Researcher: The target is the anti-anti-sigma factor from Allokutzneria albata: MIRLPLSGVLNMASAPEVLRRVHRAVASAPRGTCVVLDLDDVVLLAAAGLTTLVAARQFGRAVGVPVRFVCTQPRLVKLIRQCGLEDELPVHHDAPTAVRGLPPAPRSPQ

The starting binder is a nanobody, numbered sequentially along its chain: QVQLVESGGGVVQAGGSLRLSCAASGSLDDVNALAWYRQAPGNVRRLVAAISVEDGSTNYEDSVRGRFTISRDNAENTVSLQMNSLKPEDTAIYYCNVIRLDLEGFRVKQSWGQGTQVTVSS

Backbone model:
């Protein structure tokens, strides 16, 4: 997997750079791996931040690279649910759990 | 806006090969990825292969890995899908797709071609 830790305030000002980081991680992801966005250091998740995370996952889906989310902060998990985004932003407790939904990478030459 | 025209579809025997091509008119400057999708009868449209515009990295659906190759020709503004060792289950309408990550709108935009039929007979 490629783990991408996010931090601070995710809002209109920070969202473009977050999307650029996600785009690069998705583009460079090795075959059979995912990108995991780690939200545990995020202080504030504004409306543009939520939209950014949705777009990141949609881009990964469109190019066949899963994008997963990790967050242990009950406050942010509750915010995502209250905004009706739990299906668009499924959040896992830790990175191993977030990764387990992926098909295994090929282990040997085919 | 980008307009996409697929070509190269047809009828082929199992084990055969086809090469699909997609010509793009208009600018690809803000495009993040190019892709081929397919839709079999009665099924949803699914990703087959994608290629990143930035660095040329590729990704494939598992069922086509090793048999299909996506490639891009920057000079001719085309994306191609070389399909080898074709199977009856590869029968579908194949669609060319341009994928943009809109940084101002924080959304993904996808543009589609009209589709080209590929039929693989036993």
């Amino acid at each position: 997997m490629i783990r991408l830790p996010l931090s601070g305030v995710l809002n209109m000002a920070s969202a473009p750079e977050v999307l650029r980081r996600v785009h690069r991680a998705v583009a460079s992801a090795p075959r059979g791996t995912c990108v995991v966005l780690d939200l545990d250091d995020v202080v504030l998740l504004a409306a543009a931040g939520l939209t950014t995370l949705v777009a990141a996952r949609q881009f990964g889906r469109a190019v066949g690279v899963p994008v997963r989310f990790v967050c242990t902060q009950p406050r942010l998990v509750k915010l995502i649910r209250q905004c009706g985004l739990e299906d668009e932003l499924p959040v896992h407790h830790d990175a191993p759990t977030a990764v387990r939904g992926l098909p295994p990478a090929p282990r040997s030459p085919q | 806006q980008v307009q996409l025209v697929e070509s190269g579809g047809g009828v082929v025997q199992a084990g055969g090969s086809l090469r699909l091509s997609c010509a793009a008119s208009g600018s690809l400057d803000d495009v993040n990825a190019l892709a081929w999708y397919r839709q079999a009868p009665g099924n949803v449209r699914r990703l087959v292969a994608a290629i990143s515009v930035e660095d040329g990295s590729t990704n494939y659906e598992d069922s086509v890995r090793g048999r299909f190759t996506i490639s891009r020709d920057n000079a001719e503004n085309t994306v191609s899908l070389q399909m080898n060792s074709l199977k009856p289950e590869d029968t579908a309408i194949y669609y060319c797709n341009v994928i943009r990550l809109d940084l101002e709108g924080f959304r993904v935009k996808q543009s589609w071609g009209q589709g080209t039929q590929v039929t693989v007979s036993s």

Modeller: All structures and binding outcomes here are computed predictions, untested by experiment.

Researcher: What does I99->M/V108->E, in the binder's CDR3 loop, do?

Modeller: Predicted binding is much weaker, so the starting design remains the reference. There, I99 rests against target F59 and A62, and V108 against A55, Q58 and F59 on the same helix. The variant has no reliable placement, so its contacts are unknown. Burying a charged glutamate on this largely nonpolar patch is probably costly, though the longer methionine may contribute.

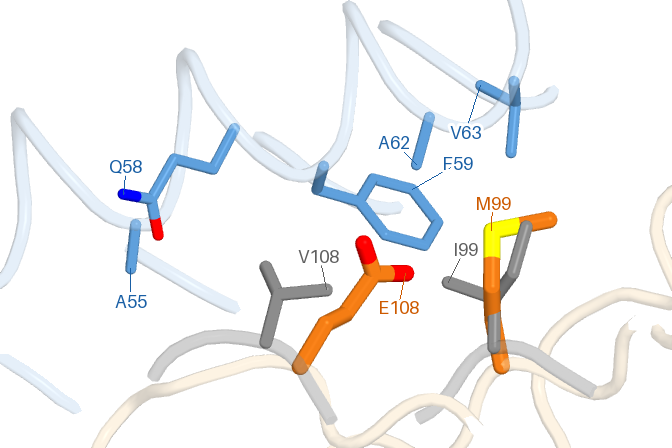
I99->M/V108->E is overlaid on the reference pose, with old side chains gray, new ones orange, and target A55, Q58, F59 and A62 blue. These views use one predicted model apiece and draw its polar contacts as dashes; the text goes by what most predictions agree on, which may be fewer bonds.

Researcher: What about D55->E in CDR2 together with V108->T?

Modeller: The pair is predicted to impair binding severely, leaving no dependable pose. Binder D55 only grazes target A27, and glutamate keeps its charge, so suspicion falls on position 108. Threonine has roughly valine's shape but replaces a methyl with a hydroxyl, which may lack a partner beside target A55 and F59.

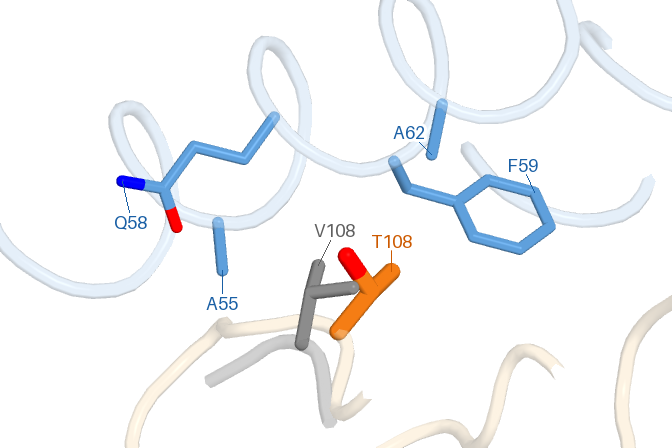
V108->T is laid onto the reference pose beside target A55, Q58, F59 and A62.

Researcher: And two tyrosines in CDR3, L101->Y/V108->Y?

Modeller: Predicted binding is far weaker. In the reference, L101 lies against target L19, while V108 meets the helix bearing target F59. The new complex is too uncertain to interpret. Large rings with polar tips may not fit where compact aliphatic side chains do, but the two swaps cannot be separated.

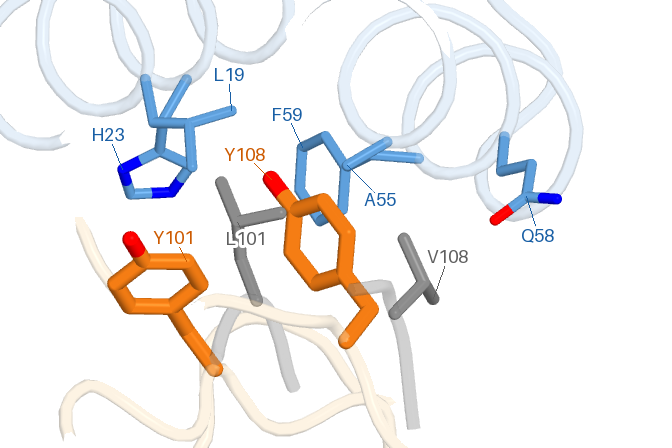
L101->Y/V108->Y is superimposed on the reference pose near target L19, H23, A55 and F59.

Researcher: How does D55->S/R107->G, spanning CDR2 and CDR3, fare?

Modeller: Predicted binding is stronger, and this design becomes the reference. Where D55 hardly reached target A27, S55 sits against it and hydrogen-bonds to its backbone. A small, neutral hydroxyl plausibly approaches this helix end more easily than a carboxylate. Binder position 107 just brushes target A55 before and after, and binder N59 loses its hydrogen bond to the backbone of target G64. Serine offers the more visible explanation, although the glycine could matter too.

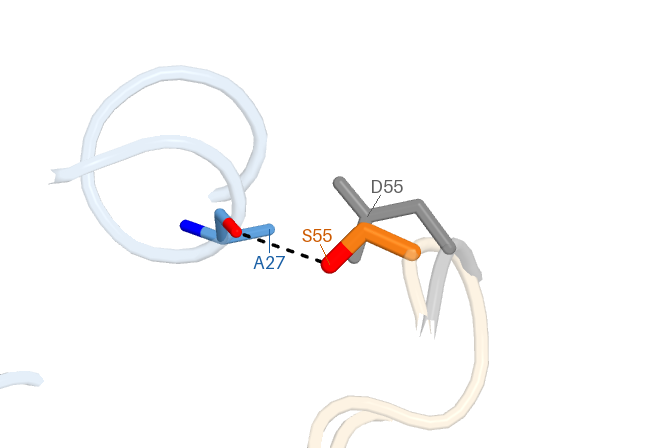
D55->S is shown next to target A27.

Researcher: With those carried forward, what comes of I99->T/F106->Y in CDR3?

Modeller: It is predicted to impair binding greatly. Binder F106 nestles among target M12, A15, P16, L19, A48 and T51, whereas tyrosine keeps only M12, A15 and A48. Its added hydroxyl may prevent the ring from seating in this mostly hydrophobic site. T99 still meets target F59 and A62, though with less nonpolar surface to offer, and framework Y37 loses its hydrogen bond to the backbone of target A62. Either swap could be responsible.

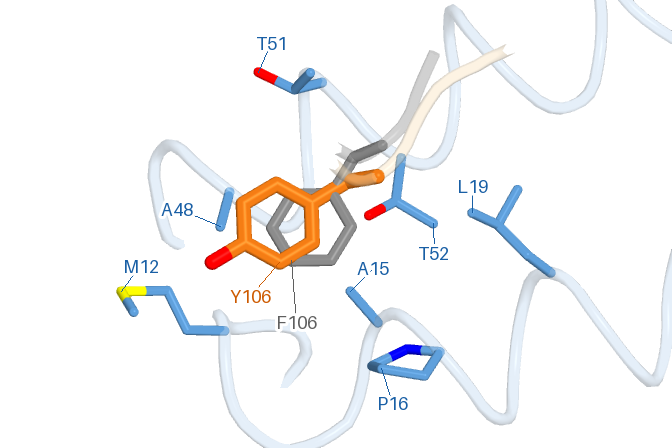
F106->Y appears among target M12, A15, P16, L19, A48 and T51.

Researcher: What happens with E54->R in CDR2 plus F106->K?

Modeller: Predicted binding is much weaker, and no trustworthy pose emerges. Lysine would bring a charge into the nonpolar surroundings of binder F106, probably a poor exchange for the ring. Binder E54 lies against target H23 in the reference, so reversing that charge may add to the damage.

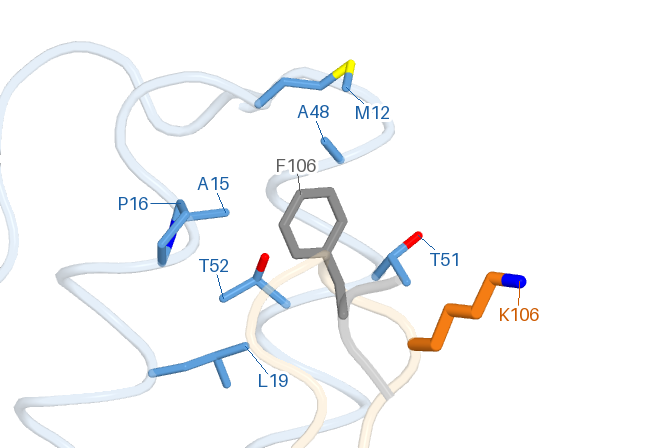
F106->K is placed on the reference pose among target M12, A15, L19, A48 and T51.

Researcher: And N59->E, also in CDR2, with F106->I?

Modeller: Here too, predicted binding is far weaker. Without a credible pose, I can only reason from the old contacts. Isoleucine is hydrophobic but branches near the backbone, so its shape may not suit the site F106 occupies. Binder N59 skims target V63, G64 and V65, where glutamate would add a charge and remove an amide's ability to donate hydrogen bonds.

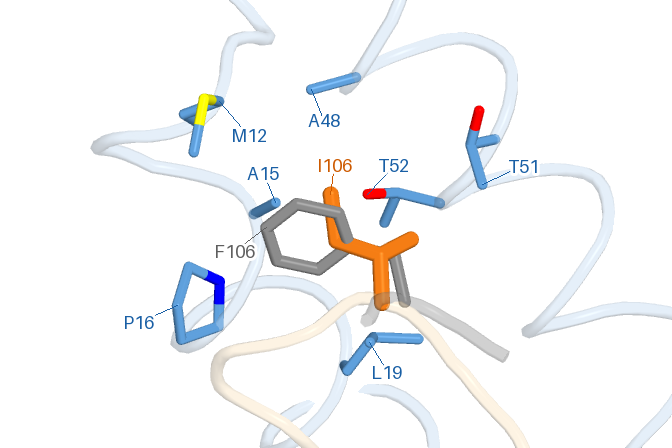
F106->I is overlaid on the reference pose with target M12, A15, P16, L19 and T51.

Researcher: What is the effect of L103->M/G107->Y in CDR3?

Modeller: It is predicted to improve binding, and both swaps enter the reference. M103 covers target L19 and R20 as leucine did, and Y107 has only glancing contact with target A55. Elsewhere, binder N59 regains its hydrogen bond to the backbone of target G64, while binder S55 loses its close fit against target A27. Flexible methionine may follow the helix surface better, but the contacts do not clearly explain the gain.

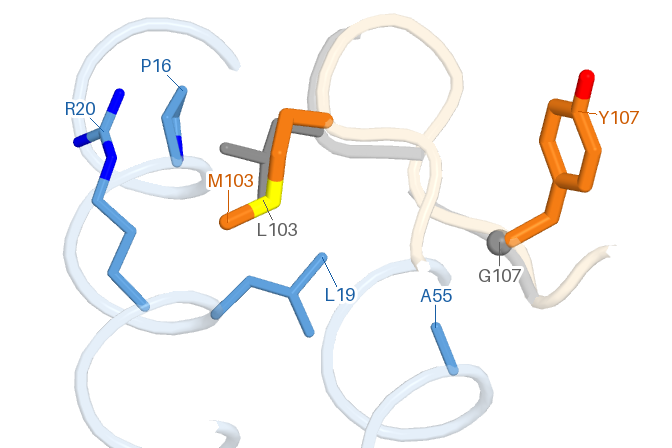
L103->M/G107->Y is shown with target P16, L19, R20 and A55.

Researcher: How about N32->T in CDR1, combined with M103->L?

Modeller: That makes predicted binding much weaker. Binder N32 hydrogen-bonds to target H23 and lies against both H23 and F59. Threonine stays in contact with both but loses the bond, perhaps because its polar group has less reach. Leucine at 103 still meets target L19 and R20. The missing bond is the visible loss, though removing methionine may also cost something.

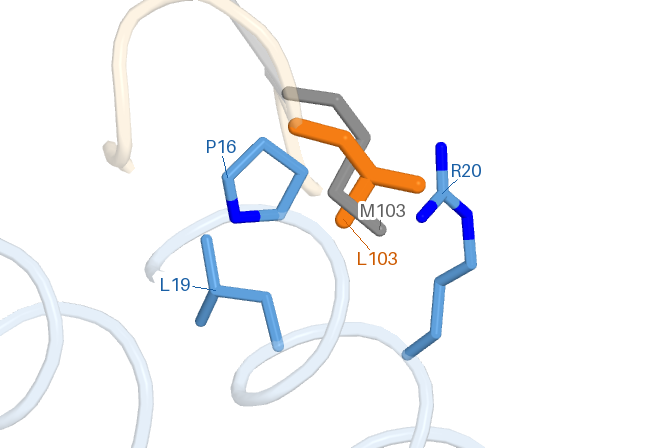
M103->L is drawn beside target P16, L19 and R20.

Researcher: What does N59->Q do alongside Q110->T in CDR3?

Modeller: Together they are predicted to impair binding sharply, and the binder cannot be placed with confidence. In the reference, N59 hydrogen-bonds to the backbone of target V63 and G64, where a helix gives way to a loop. Glutamine keeps the amide, but its extra carbon may push it out of position. Binder Q110 scarcely reaches target A62, making that swap a less obvious suspect.

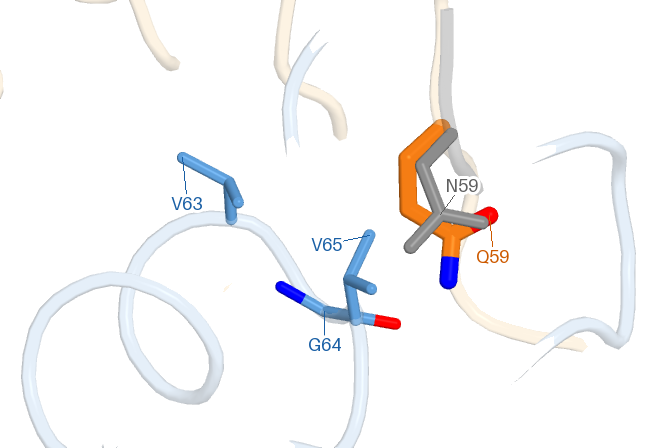
N59->Q is laid onto the reference pose by target V63, G64 and V65.

Researcher: And the CDR3 pair L101->H/Y107->R?

Modeller: Predicted binding is far weaker, with no reliable pose. In the current reference, L101 lies among target L19, H23 and F59, bridging two helices. A polar histidine ring probably replaces that hydrophobic contact poorly. Binder Y107 merely skirts target A55, though an effect from arginine cannot be excluded.

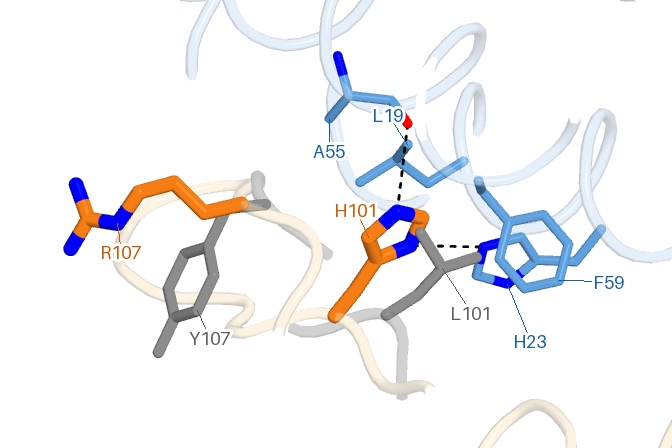
L101->H/Y107->R appears with target L19, H23, A55 and F59.

Researcher: What about N32->T/L34->I, both in CDR1?

Modeller: Predicted binding is weaker, so the reference stands. T32 again touches target H23 and F59 without the hydrogen bond, and binder position 34 has no consistent target contact with either side chain. Binder M103 gains contact with target H23, while binder S52 loses its contact with target A27. Both T32 designs lose the same bond and fall behind, suggesting that it matters. The larger drop with M103->L hints that methionine helps as well.

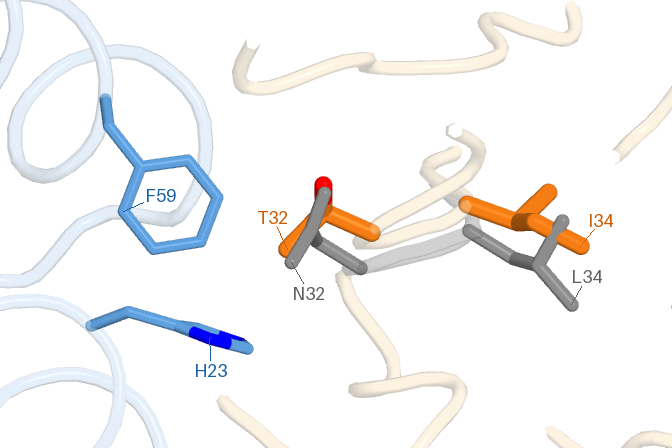
N32->T/L34->I is shown with target H23 and F59.

Researcher: How does S52->A in CDR2 with L101->K turn out?

Modeller: A large loss of binding is predicted, and the arrangement of the complex becomes uncertain. Lysine would put a charge where binder L101 meets target L19, H23 and F59, which is probably unfavorable. Alanine also removes the hydroxyl of S52, which adjoins target A27, so the blame may be shared.

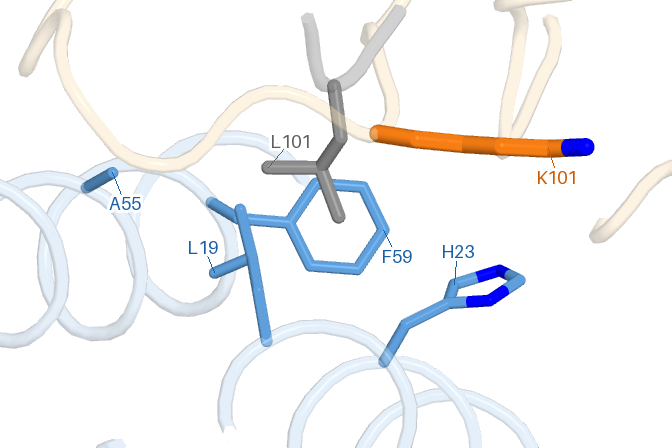
L101->K is superimposed on the reference pose near target L19, H23, A55 and F59.

Researcher: What follows from A33->V in CDR1 plus V108->A?

Modeller: Predicted binding is much weaker, and there is no convincing pose. Alanine at 108 remains nonpolar but has two fewer methyl groups, possibly leaving a gap against target A55, Q58 and F59. Binder A33 lightly touches target V63, and a bulkier valine there could cause crowding.

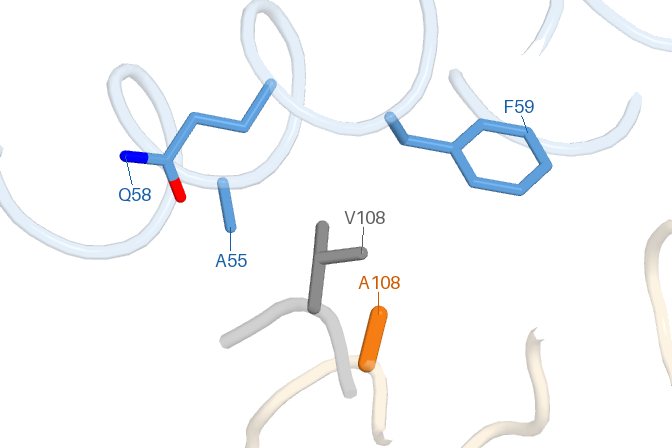
V108->A is placed on the reference pose beside target A55, Q58 and F59.

Researcher: And L101->F/G105->R, within CDR3?

Modeller: This design is predicted to impair binding greatly. F101 keeps leucine's contacts with target L19 and H23 but loses F59, suggesting that a larger hydrophobic group need not bridge the helices as well. Binder G105 grazes target T51, whereas arginine makes no lasting contact. Replacing glycine may also restrict how the loop bends.

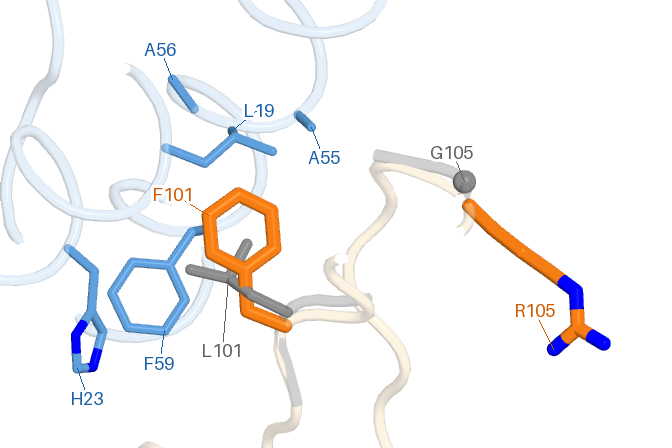
L101->F/G105->R is drawn with target L19, H23, A55, A56 and F59.

Researcher: What does V108->F/Q110->T give?

Modeller: Predicted binding is far weaker, with the pose left unresolved. Phenylalanine may be too bulky for valine's place against target A55, Q58 and F59. Binder Q110 has only marginal contact with target A62, but both designs carrying T110 fare badly, so that swap may contribute.

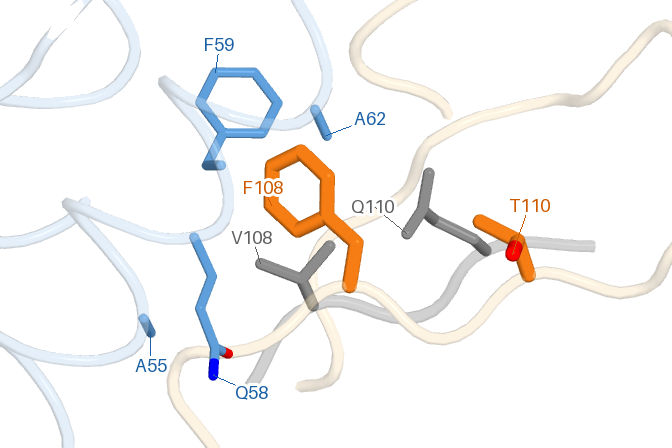
V108->F/Q110->T is overlaid on the reference pose with target A55, Q58, F59 and A62.

Researcher: How about F106->P/Y107->R?

Modeller: Predicted binding is stronger, making this the new reference. P106 keeps the contacts with target M12, A15 and T51, gives up P16, L19 and A48, and adds T52. R107, like tyrosine, only brushes target A55. Binder S55 takes over from S52 in resting against target A27, and binder L101 loses contact with target H23. Proline is compact and nonpolar, and its restricted backbone may hold the loop in a useful shape. The contacts alone do not account for the gain, however, and neither swap is tested separately.

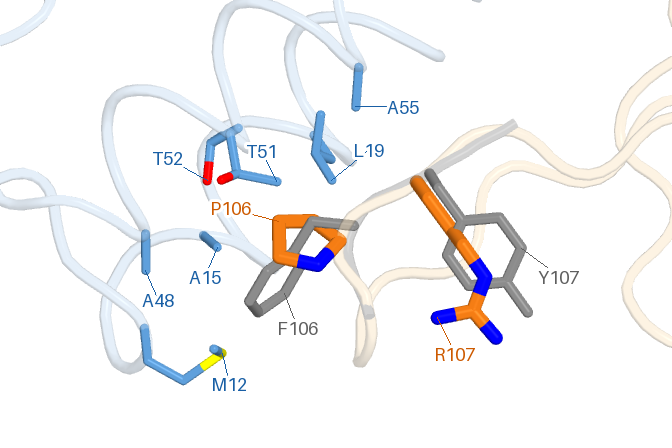
F106->P/Y107->R appears among target M12, A15, L19, A48, T51, T52 and A55.

Researcher: Which design is best overall?

Modeller: That latest reference, whose predicted binding is far stronger than the starting design's and whose interface is modelled with confidence. Its net swaps are D55->S/L103->M/F106->P, since position 107 has returned to arginine.

Its sequence is: QVQLVESGGGVVQAGGSLRLSCAASGSLDDVNALAWYRQAPGNVRRLVAAISVESGSTNYEDSVRGRFTISRDNAENTVSLQMNSLKPEDTAIYYCNVIRLDMEGPRVKQSWGQGTQVTVSS

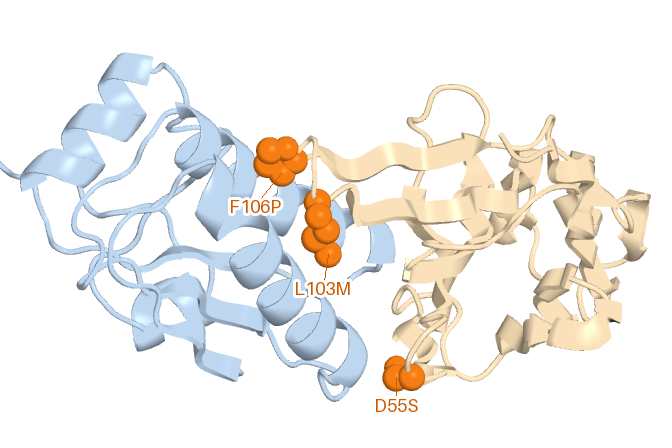
The whole final complex shows the target in pale blue and the binder in pale orange, with side chains that differ from the start as orange spheres.

Researcher: So what does this target want from a binder?

Modeller: The predictions favor closely fitted nonpolar CDR3 side chains across its helices. Binder I99 and V108 cover the area around target F59, L101 bridges target L19 and F59, and M103 lies along target P16, L19 and R20. Near target M12, A15 and T51, the best design has proline at 106, with phenylalanine also accommodated. Framework L47 and CDR2 A50 cover target V63.

Around that core, they favor short, neutral polar groups: N32 bonding to target H23, S55 and S57 to the backbone of target A27, and N59 to the backbone of target V63. Binder E54 and Y37 add hydrogen bonds to target H23 and the A62 backbone, respectively. Binder position 107 appears permissive.

Because the swaps come in pairs, preferences at single positions are inferences. With that limit, the predictions argue against charged, polar or aromatic replacements at binder 101 and 108, shrinking 108, putting tyrosine, lysine or isoleucine at 106, and disturbing the asparagines at 32 and 59.